The target is an HTH arsR-type domain-containing protein from Archaea.

Target sequence: MADIDLALRLLQNKVRRQILERLVREPHYPMQLADLIGVSQQAIKKHLKELENGNFVAKLKVPSEKGGPPRTIYTVQEAISIRIDLGPDLFNCNKRKLPSVGQ

Starting minibinder sequence: DEDNRLLLLFVIINVEGEELSFVAFVRKKRLKKVVREIIRRAMSLAPGSPVAVEITRTKNGKTFTKTIRIDQ

A model of the two together, with the target as the first chain:
Amino acid sequence: MADIDLALRLLQNKVRRQILERLVREPHYPMQLADLIGVSQQAIKKHLKELENGNFVAKLKVPSEKGGPPRTIYTVQEAISIRIDLGPDLFNCNKRKLPSVGQ
Amino acid sequence: DEDNRLLLLFVIINVEGEELSFVAFVRKKRLKKVVREIIRRAMSLAPGSPVAVEITRTKNGKTFTKTIRIDQ
Repeated sequence: MADIDLALRLLQNKVRRQILERLVREPHYPMQLADLIGVSQQAIKKHLKELENGNFVAKLKVPSEKGGPPRTIYTVQEAISIRIDLGPDLFNCNKRKLPSVGQ
Repeated sequence: DEDNRLLLLFVIINVEGEELSFVAFVRKKRLKKVVREIIRRAMSLAPGSPVAVEITRTKNGKTFTKTIRIDQ
């Protein structure tokens, strides 16, 4: 059974919510998340460790294109994303913004 | 128990350019009910408007997306 208290604690941090937001859409390397969110790579890796320990994200080793060391990419373990657009110009809108709430 | 497992749910609602969104954890057994209720409440924000719903499931690094158009 999932630990509801852990899940609620993980959602209290804005950076962790932003990480989950990005990973729901596609996998990312820690440096990409750092650049997108505007925090240090060290902070990103710390948050990813906490999310991994809760089984909400997973890491994969990806071979380097030029034979360097494998790179680590992160994905969500399992997630559902729902986008609902209402209005007459539905398919001309590409903008998205997030606040967060707990379960 | 797999049905009691918490899943990450990410919701974006855009009403004519005014966007809100939230992230929550939802138990798998309640997912269908929660999704249906979110869609119903979103539709009430603009009665009579066309509605586009995009649902994306991500599992083990793979994504699957469906888009549904609803005429009110």

Nothing here is measured: every structure and every outcome is a computed prediction.

## Mutant 1: position 23

We begin by changing the binder's valine 23 to methionine, and predicted affinity rises. Val23, on the second strand, only grazes the target's Leu11. Methionine lies against that leucine and extends to Leu20 and Glu21 on a target helix. Elsewhere, binder Ser49 gains a hydrogen bond to the backbone of target Gly87, while binder Phe10 and Glu16 give up some contact. The longer, flexible side chain probably fills space that valine cannot reach. This mutant becomes the current lead.

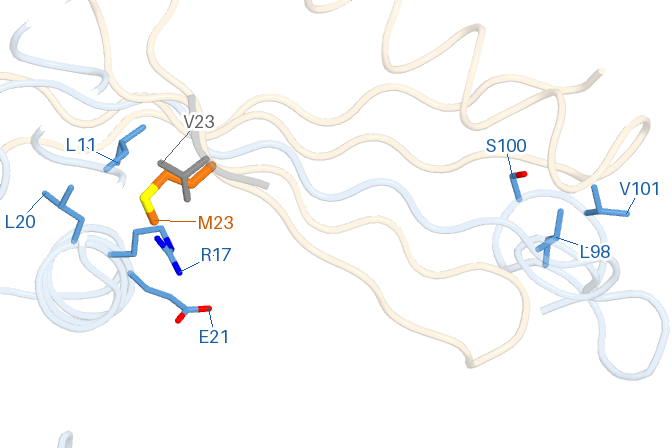
Valine 23 to methionine, with the old side chain in gray, the new one in orange, and target residues including Leu11, Leu20 and Glu21 in blue. Throughout, dashed lines are the polar contacts of just the one model drawn; the discussion ignores those that don't recur across predictions.

## Mutant 2: position 69

Changing arginine 69 to lysine is predicted to be harmless, but no improvement. On the binder's fourth strand, arginine rests against the target's Phe91, whereas lysine keeps the charge but finds no stable partner. Binder Leu8 and Phe10 also lose touch with target Val24, and the new Ser49 hydrogen bond disappears. These contacts seem dispensable here. We keep arginine.

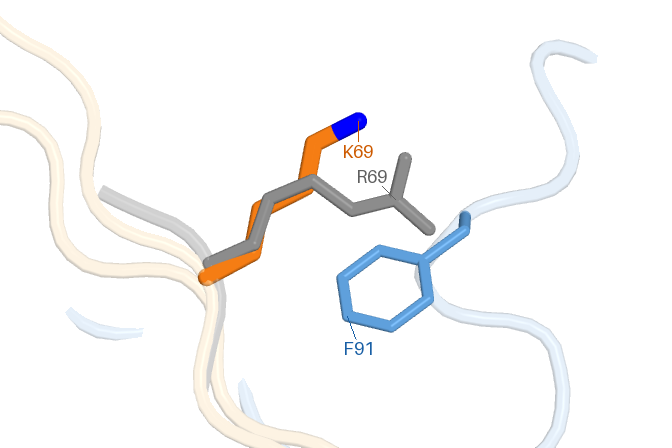
Arginine 69 to lysine, beside the target's Phe91.

## Mutant 3: position 52

Now take alanine 52 to leucine, on the third strand: predicted affinity holds level. Both residues make a backbone hydrogen bond with the target's Asp85 and touch its Phe91. Leucine loses alanine's contact with target Leu90, and binder Pro50 loses its backbone bond to target Gly87. The extra bulk brings no new partner, and the current lead stands.

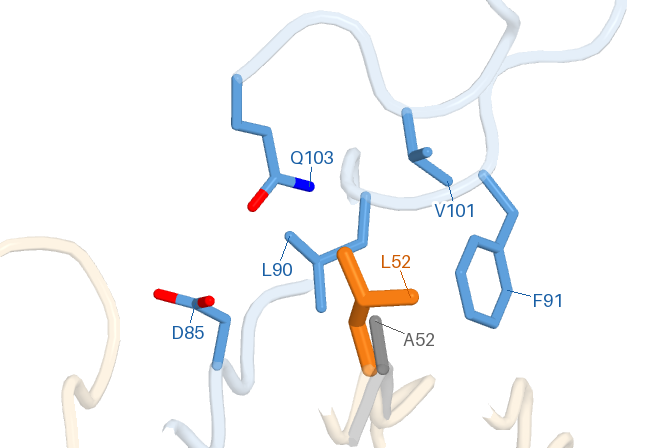
Alanine 52 to leucine, with the target's Asp85, Leu90 and Phe91.

## Mutant 4: position 57

Further along that strand, arginine 57 to histidine is computed to be favorable. In the current lead, Arg57 touches only the target's Ile80. Histidine preserves that contact while leaning on target Glu78 and hydrogen-bonding to it, and binder Glu16 regains contact with target Gly87. You might expect arginine to suit a glutamate better, but the compact ring may place its polar group more accurately. We carry His57 forward.

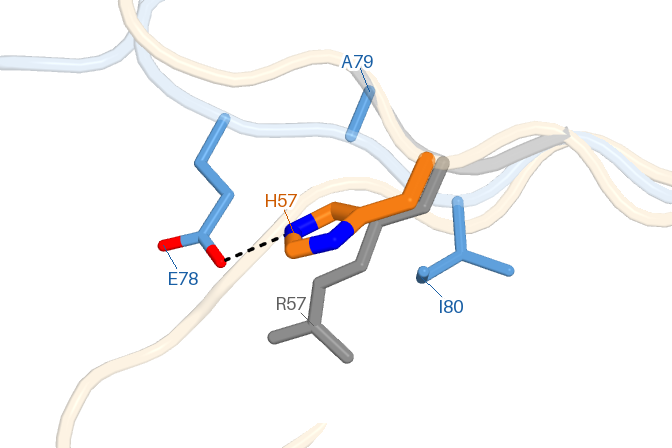
Arginine 57 to histidine, near the target's Glu78, Ala79 and Ile80.

## Mutant 5: positions 23 and 56

Here we pair methionine 23 to histidine with threonine 56 to leucine, and predicted affinity falls sharply. Met23 by now touches the target's Leu11, Arg17, Leu20 and Glu21; histidine reaches only Leu11 and Arg17. On the third strand, Leu56 keeps threonine's backbone bond to target Ser81 and adds contact with target Arg25, amid other gains and losses across the interface. Losing methionine's nonpolar reach is a plausible cause, but we cannot separate the two replacements. Neither is kept.

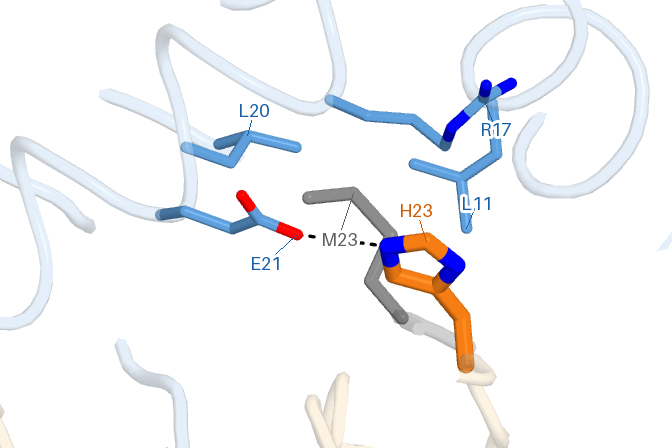
Methionine 23 to histidine, among the target's Leu11, Arg17, Leu20 and Glu21.

## Mutant 6: positions 7 and 46

With leucine 7 to isoleucine and alanine 46 to leucine, the design is more likely to bind, by the model. On the first strand, Leu7 touches the target's Glu78, and isoleucine adds the neighboring Ala79. Position 46, in a binder loop, meets target Leu86 both before and after. Isoleucine's branching close to the backbone suits a strand, and leucine offers more nonpolar surface than alanine, so either could be responsible. Both join the current lead.

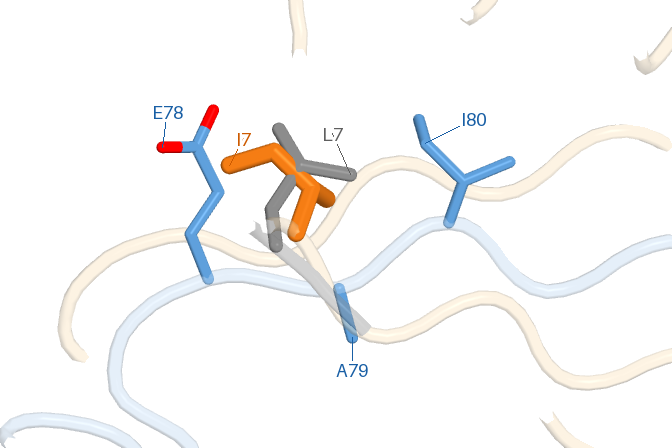
Leucine 7 to isoleucine, alongside the target's Glu78, Ala79 and Ile80.

## Mutant 7: positions 52 and 67

Combining alanine 52 to leucine with threonine 67 to isoleucine is computed to be neutral. Leu52 again holds on to the target's Asp85 and Phe91 and lets go of Leu90. On the fourth strand, Thr67 has no consistent partner, while isoleucine reaches Val101 near the end of the target chain. A new hydrophobic contact, then, need not improve the prediction. We adopt neither replacement.

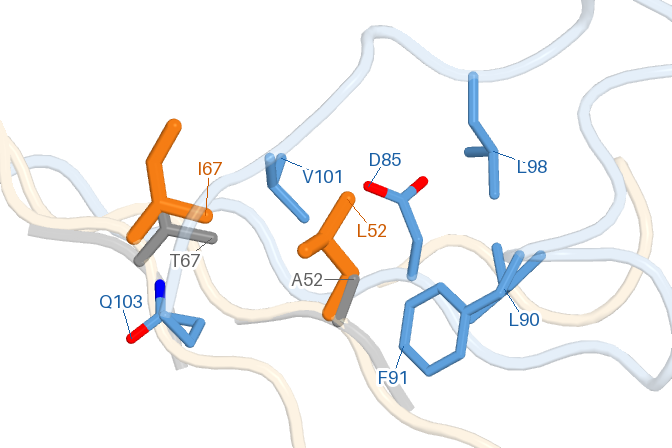
Alanine 52 to leucine and threonine 67 to isoleucine, with the target's Asp85, Leu90, Phe91 and Val101.

## Mutant 8: position 6

Turning leucine 6 to proline is predicted to be harmful. Leu6 opens the first strand and sits against the target's Asp3, Ile4 and Phe56. Proline loses Ile4, and the salt bridges from binder Arg27 to target Asp3 and from binder Lys28 to target Glu78 vanish too. Proline is shorter and constrains the backbone, which may unsettle this end of the interface. Leucine stays.

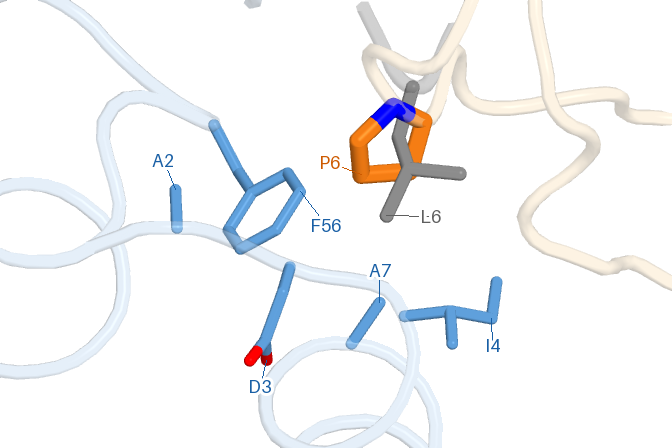
Leucine 6 to proline, near the target's Asp3, Ile4 and Phe56.

## Mutant 9: position 12

When we change isoleucine 12 to threonine, predicted affinity hardly moves. This first-strand residue stops touching the target's Arg83 but retains its backbone hydrogen bonds with Ile82 and Ile84. Threonine also favors strands, so the backbone pairing may be what matters here. The current lead keeps Ile12.

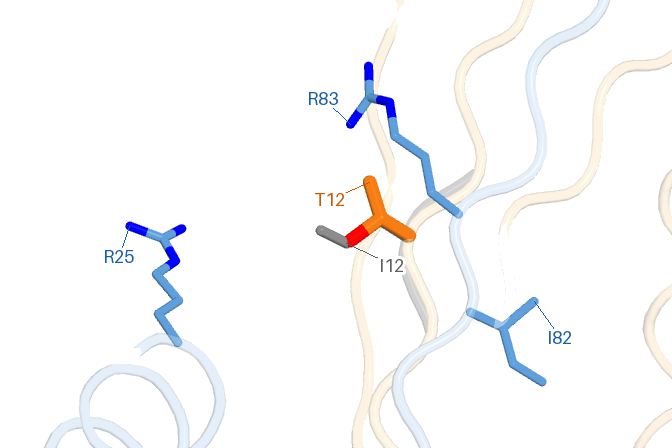
Isoleucine 12 to threonine, with the target's Arg25, Ile82 and Arg83.

## Mutant 10: positions 61 and 69

Glycine 61 to isoleucine, together with arginine 69 to glutamate, leaves the design about as likely to bind, by the model. In its loop, Gly61 brushes the target's Thr75 and Val76, and isoleucine is similarly marginal against Pro27 and Thr75. Glu69 touches target Phe91 as arginine does. Taken with the lysine result, this suggests that position 69 needs no particular charge. The current lead is unchanged.

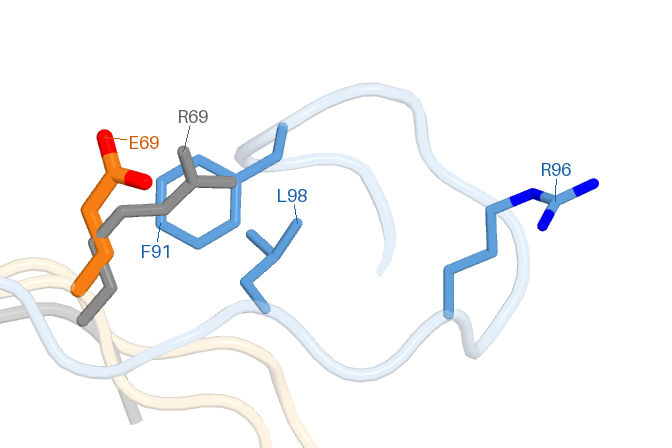
Arginine 69 to glutamate, with the target's Phe91, Arg96 and Leu98.

## Mutant 11: position 58

Threonine 58 to isoleucine makes no appreciable difference to predicted affinity. Either residue, on the third strand, touches the target's Val76 and forms a backbone hydrogen bond with Ala79. Isoleucine also nestles against that alanine, apparently adding little to the existing pairing. We stay with threonine.

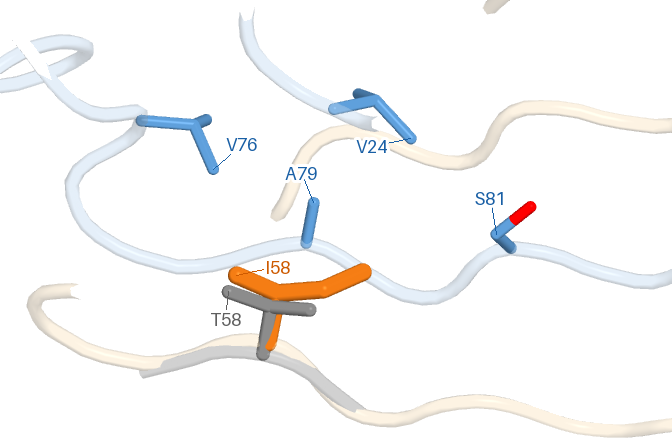
Threonine 58 to isoleucine, beside the target's Val76 and Ala79.

## Mutant 12: position 7

Next comes isoleucine 7 to lysine, which is computed to be strongly unfavorable. Lysine forms a salt bridge with the target's Glu78 but gives up isoleucine's contact with Ala79. Meanwhile, binder Arg5 and Lys28 lose their own bridges to Glu78. The added positive charge may displace partners that already serve this glutamate well. Ile7 remains in the current lead.

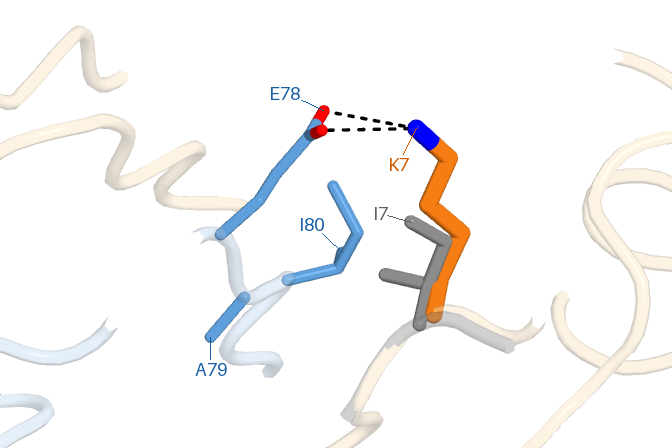
Isoleucine 7 to lysine, near the target's Glu78, Ala79 and Ile80.

## Mutant 13: position 35

In the binder's helix, valine 35 to isoleucine is predicted to be harmless, without a gain. Both side chains meet the target's Ile82. This hydrophobic spot seems to accommodate an extra carbon without needing it, and valine is retained.

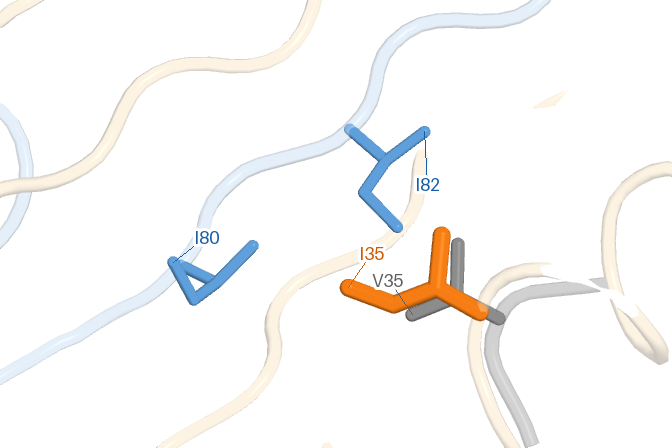
Valine 35 to isoleucine, with the target's Ile80 and Ile82.

## Mutant 14: position 52

We return to alanine 52 to leucine, alone on the current lead, and predicted affinity is again steady. This time the backbone bond to target Asp85 and the contacts with Leu90 and Phe91 all survive. Losing Leu90 therefore probably was not masking a benefit earlier. Alanine appears sufficient, and it stays.

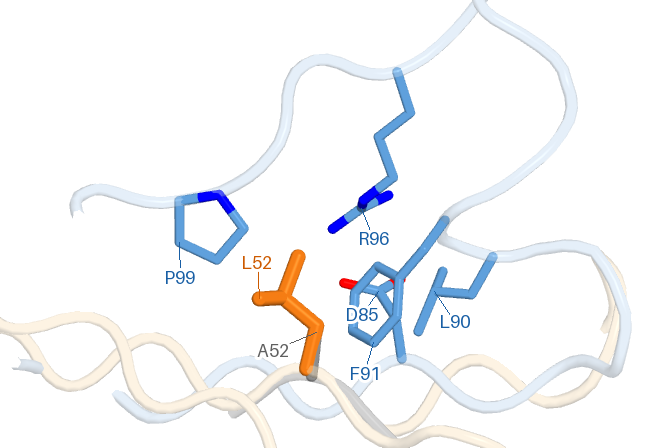
Alanine 52 to leucine, among the target's Asp85, Leu90 and Phe91.

## Mutant 15: positions 53 and 58

Two third-strand replacements, valine 53 to lysine and threonine 58 to asparagine, are together computed to be neutral. Val53 sits against the target's Ile84, while lysine only skims Arg83 and Ile84. Asn58 retains threonine's contacts and adds a hydrogen bond to the backbone of target Val24. Binder Asn60 gains a backbone bond to target Val76, but binder Ile13, Lys28 and Pro50 lose interactions. Gains and losses may cancel, and neither replacement goes forward.

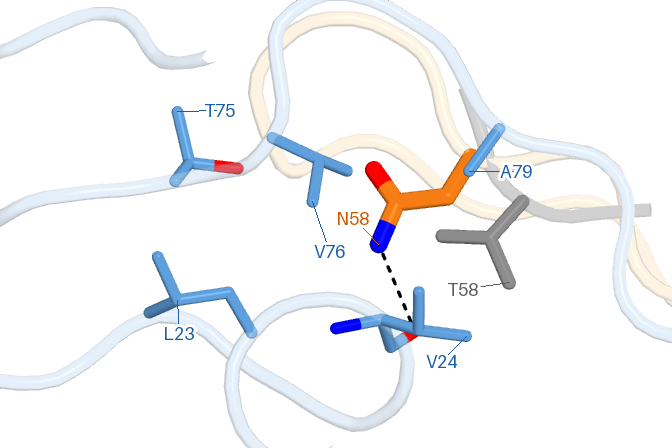
Threonine 58 to asparagine, with the target's Val24, Val76 and Ala79.

## Mutant 16: position 7

Changing isoleucine 7 to tyrosine makes the design far less likely to bind, by the model. Tyrosine hydrogen-bonds to the target's Glu78 and touches Ile80, and binder Glu2 no longer sits near the like charge of Glu78. All that sounds attractive. As with lysine, however, contact with target Ala79 is lost, along with binder Lys28's salt bridge to Glu78. This site may prefer a compact aliphatic side chain, and we keep isoleucine.

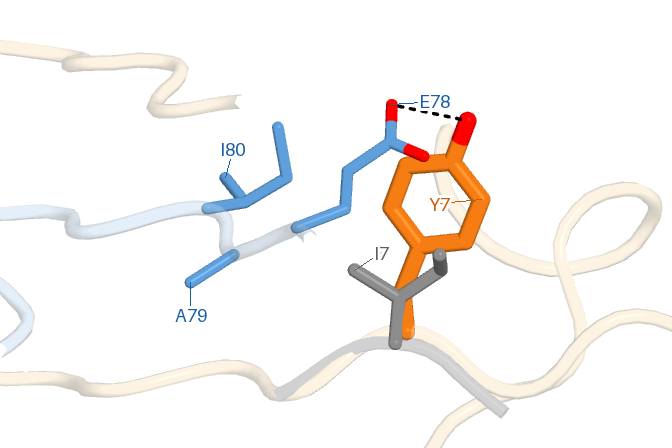
Isoleucine 7 to tyrosine, beside the target's Glu78, Ala79 and Ile80.

## Mutant 17: position 10

Phenylalanine 10 to tyrosine leaves predicted affinity about where it is. This first-strand residue keeps its backbone bonds with the target's Ile80 and Ile82 and its contact with Glu21. It loses target Val24, whose backbone gains a hydrogen bond from binder Thr58. The added hydroxyl seems tolerated, but the replacement is not adopted.

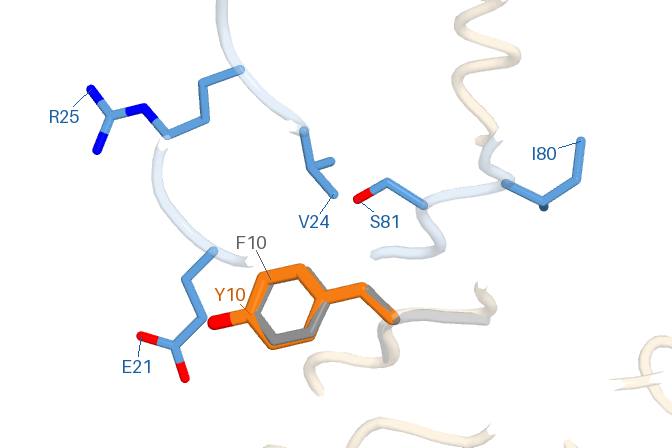
Phenylalanine 10 to tyrosine, with the target's Glu21, Val24 and Ile80.

## What the predictions favor

The best design overall is mutant 6, with predicted affinity far above the start. It carries leucine 7 to isoleucine, valine 23 to methionine, alanine 46 to leucine and arginine 57 to histidine, and its interface is modelled with confidence.

Final sequence: DEDNRLILLFVIINVEGEELSFMAFVRKKRLKKVVREIIRRAMSLLPGSPVAVEITHTKNGKTFTKTIRIDQ

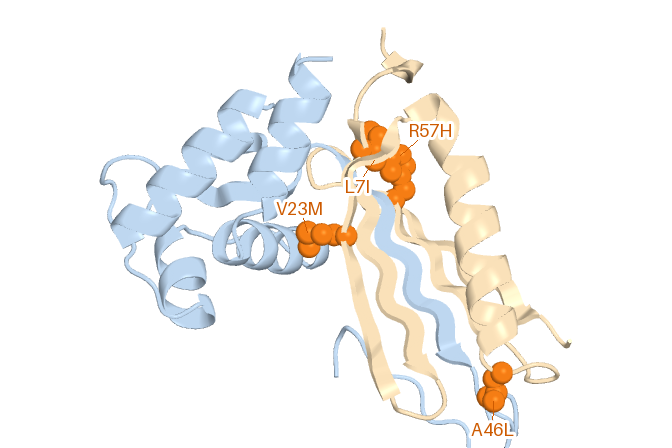
The whole final complex, with the target in pale blue, the binder in pale orange, and side chains that differ from the start as orange spheres.

So what does this target want? The predictions favor a binder that pairs with both edges of the target strand running from Glu78 to Leu86. Binder residues 8, 10, 12, 14 and 16 supply backbone hydrogen bonds on one side, and 52, 54, 56 and 58 on the other. Nonpolar binder residues, including Leu9, Ile13, Leu31, Val35 and Leu46, cover the target's Ile80, Ile82, Ile84 and Leu86.

Against the target's helices, the model favors a long, flexible, nonpolar side chain at binder position 23, accompanied by Leu6, Leu8 and aromatic rings at 10 and 25. Around target Glu78, it favors a hydrogen-bonding histidine at 57 and a compact aliphatic residue at 7, with the salt bridges from binder Arg5 and Lys28 intact.

The predictions argue against lysine or tyrosine at 7, proline at 6, and histidine at 23 combined with leucine at 56. Extra bulk at 35, 52 or 58 brings no computed gain, and a new polar contact is best judged by what it displaces as well as by what it adds.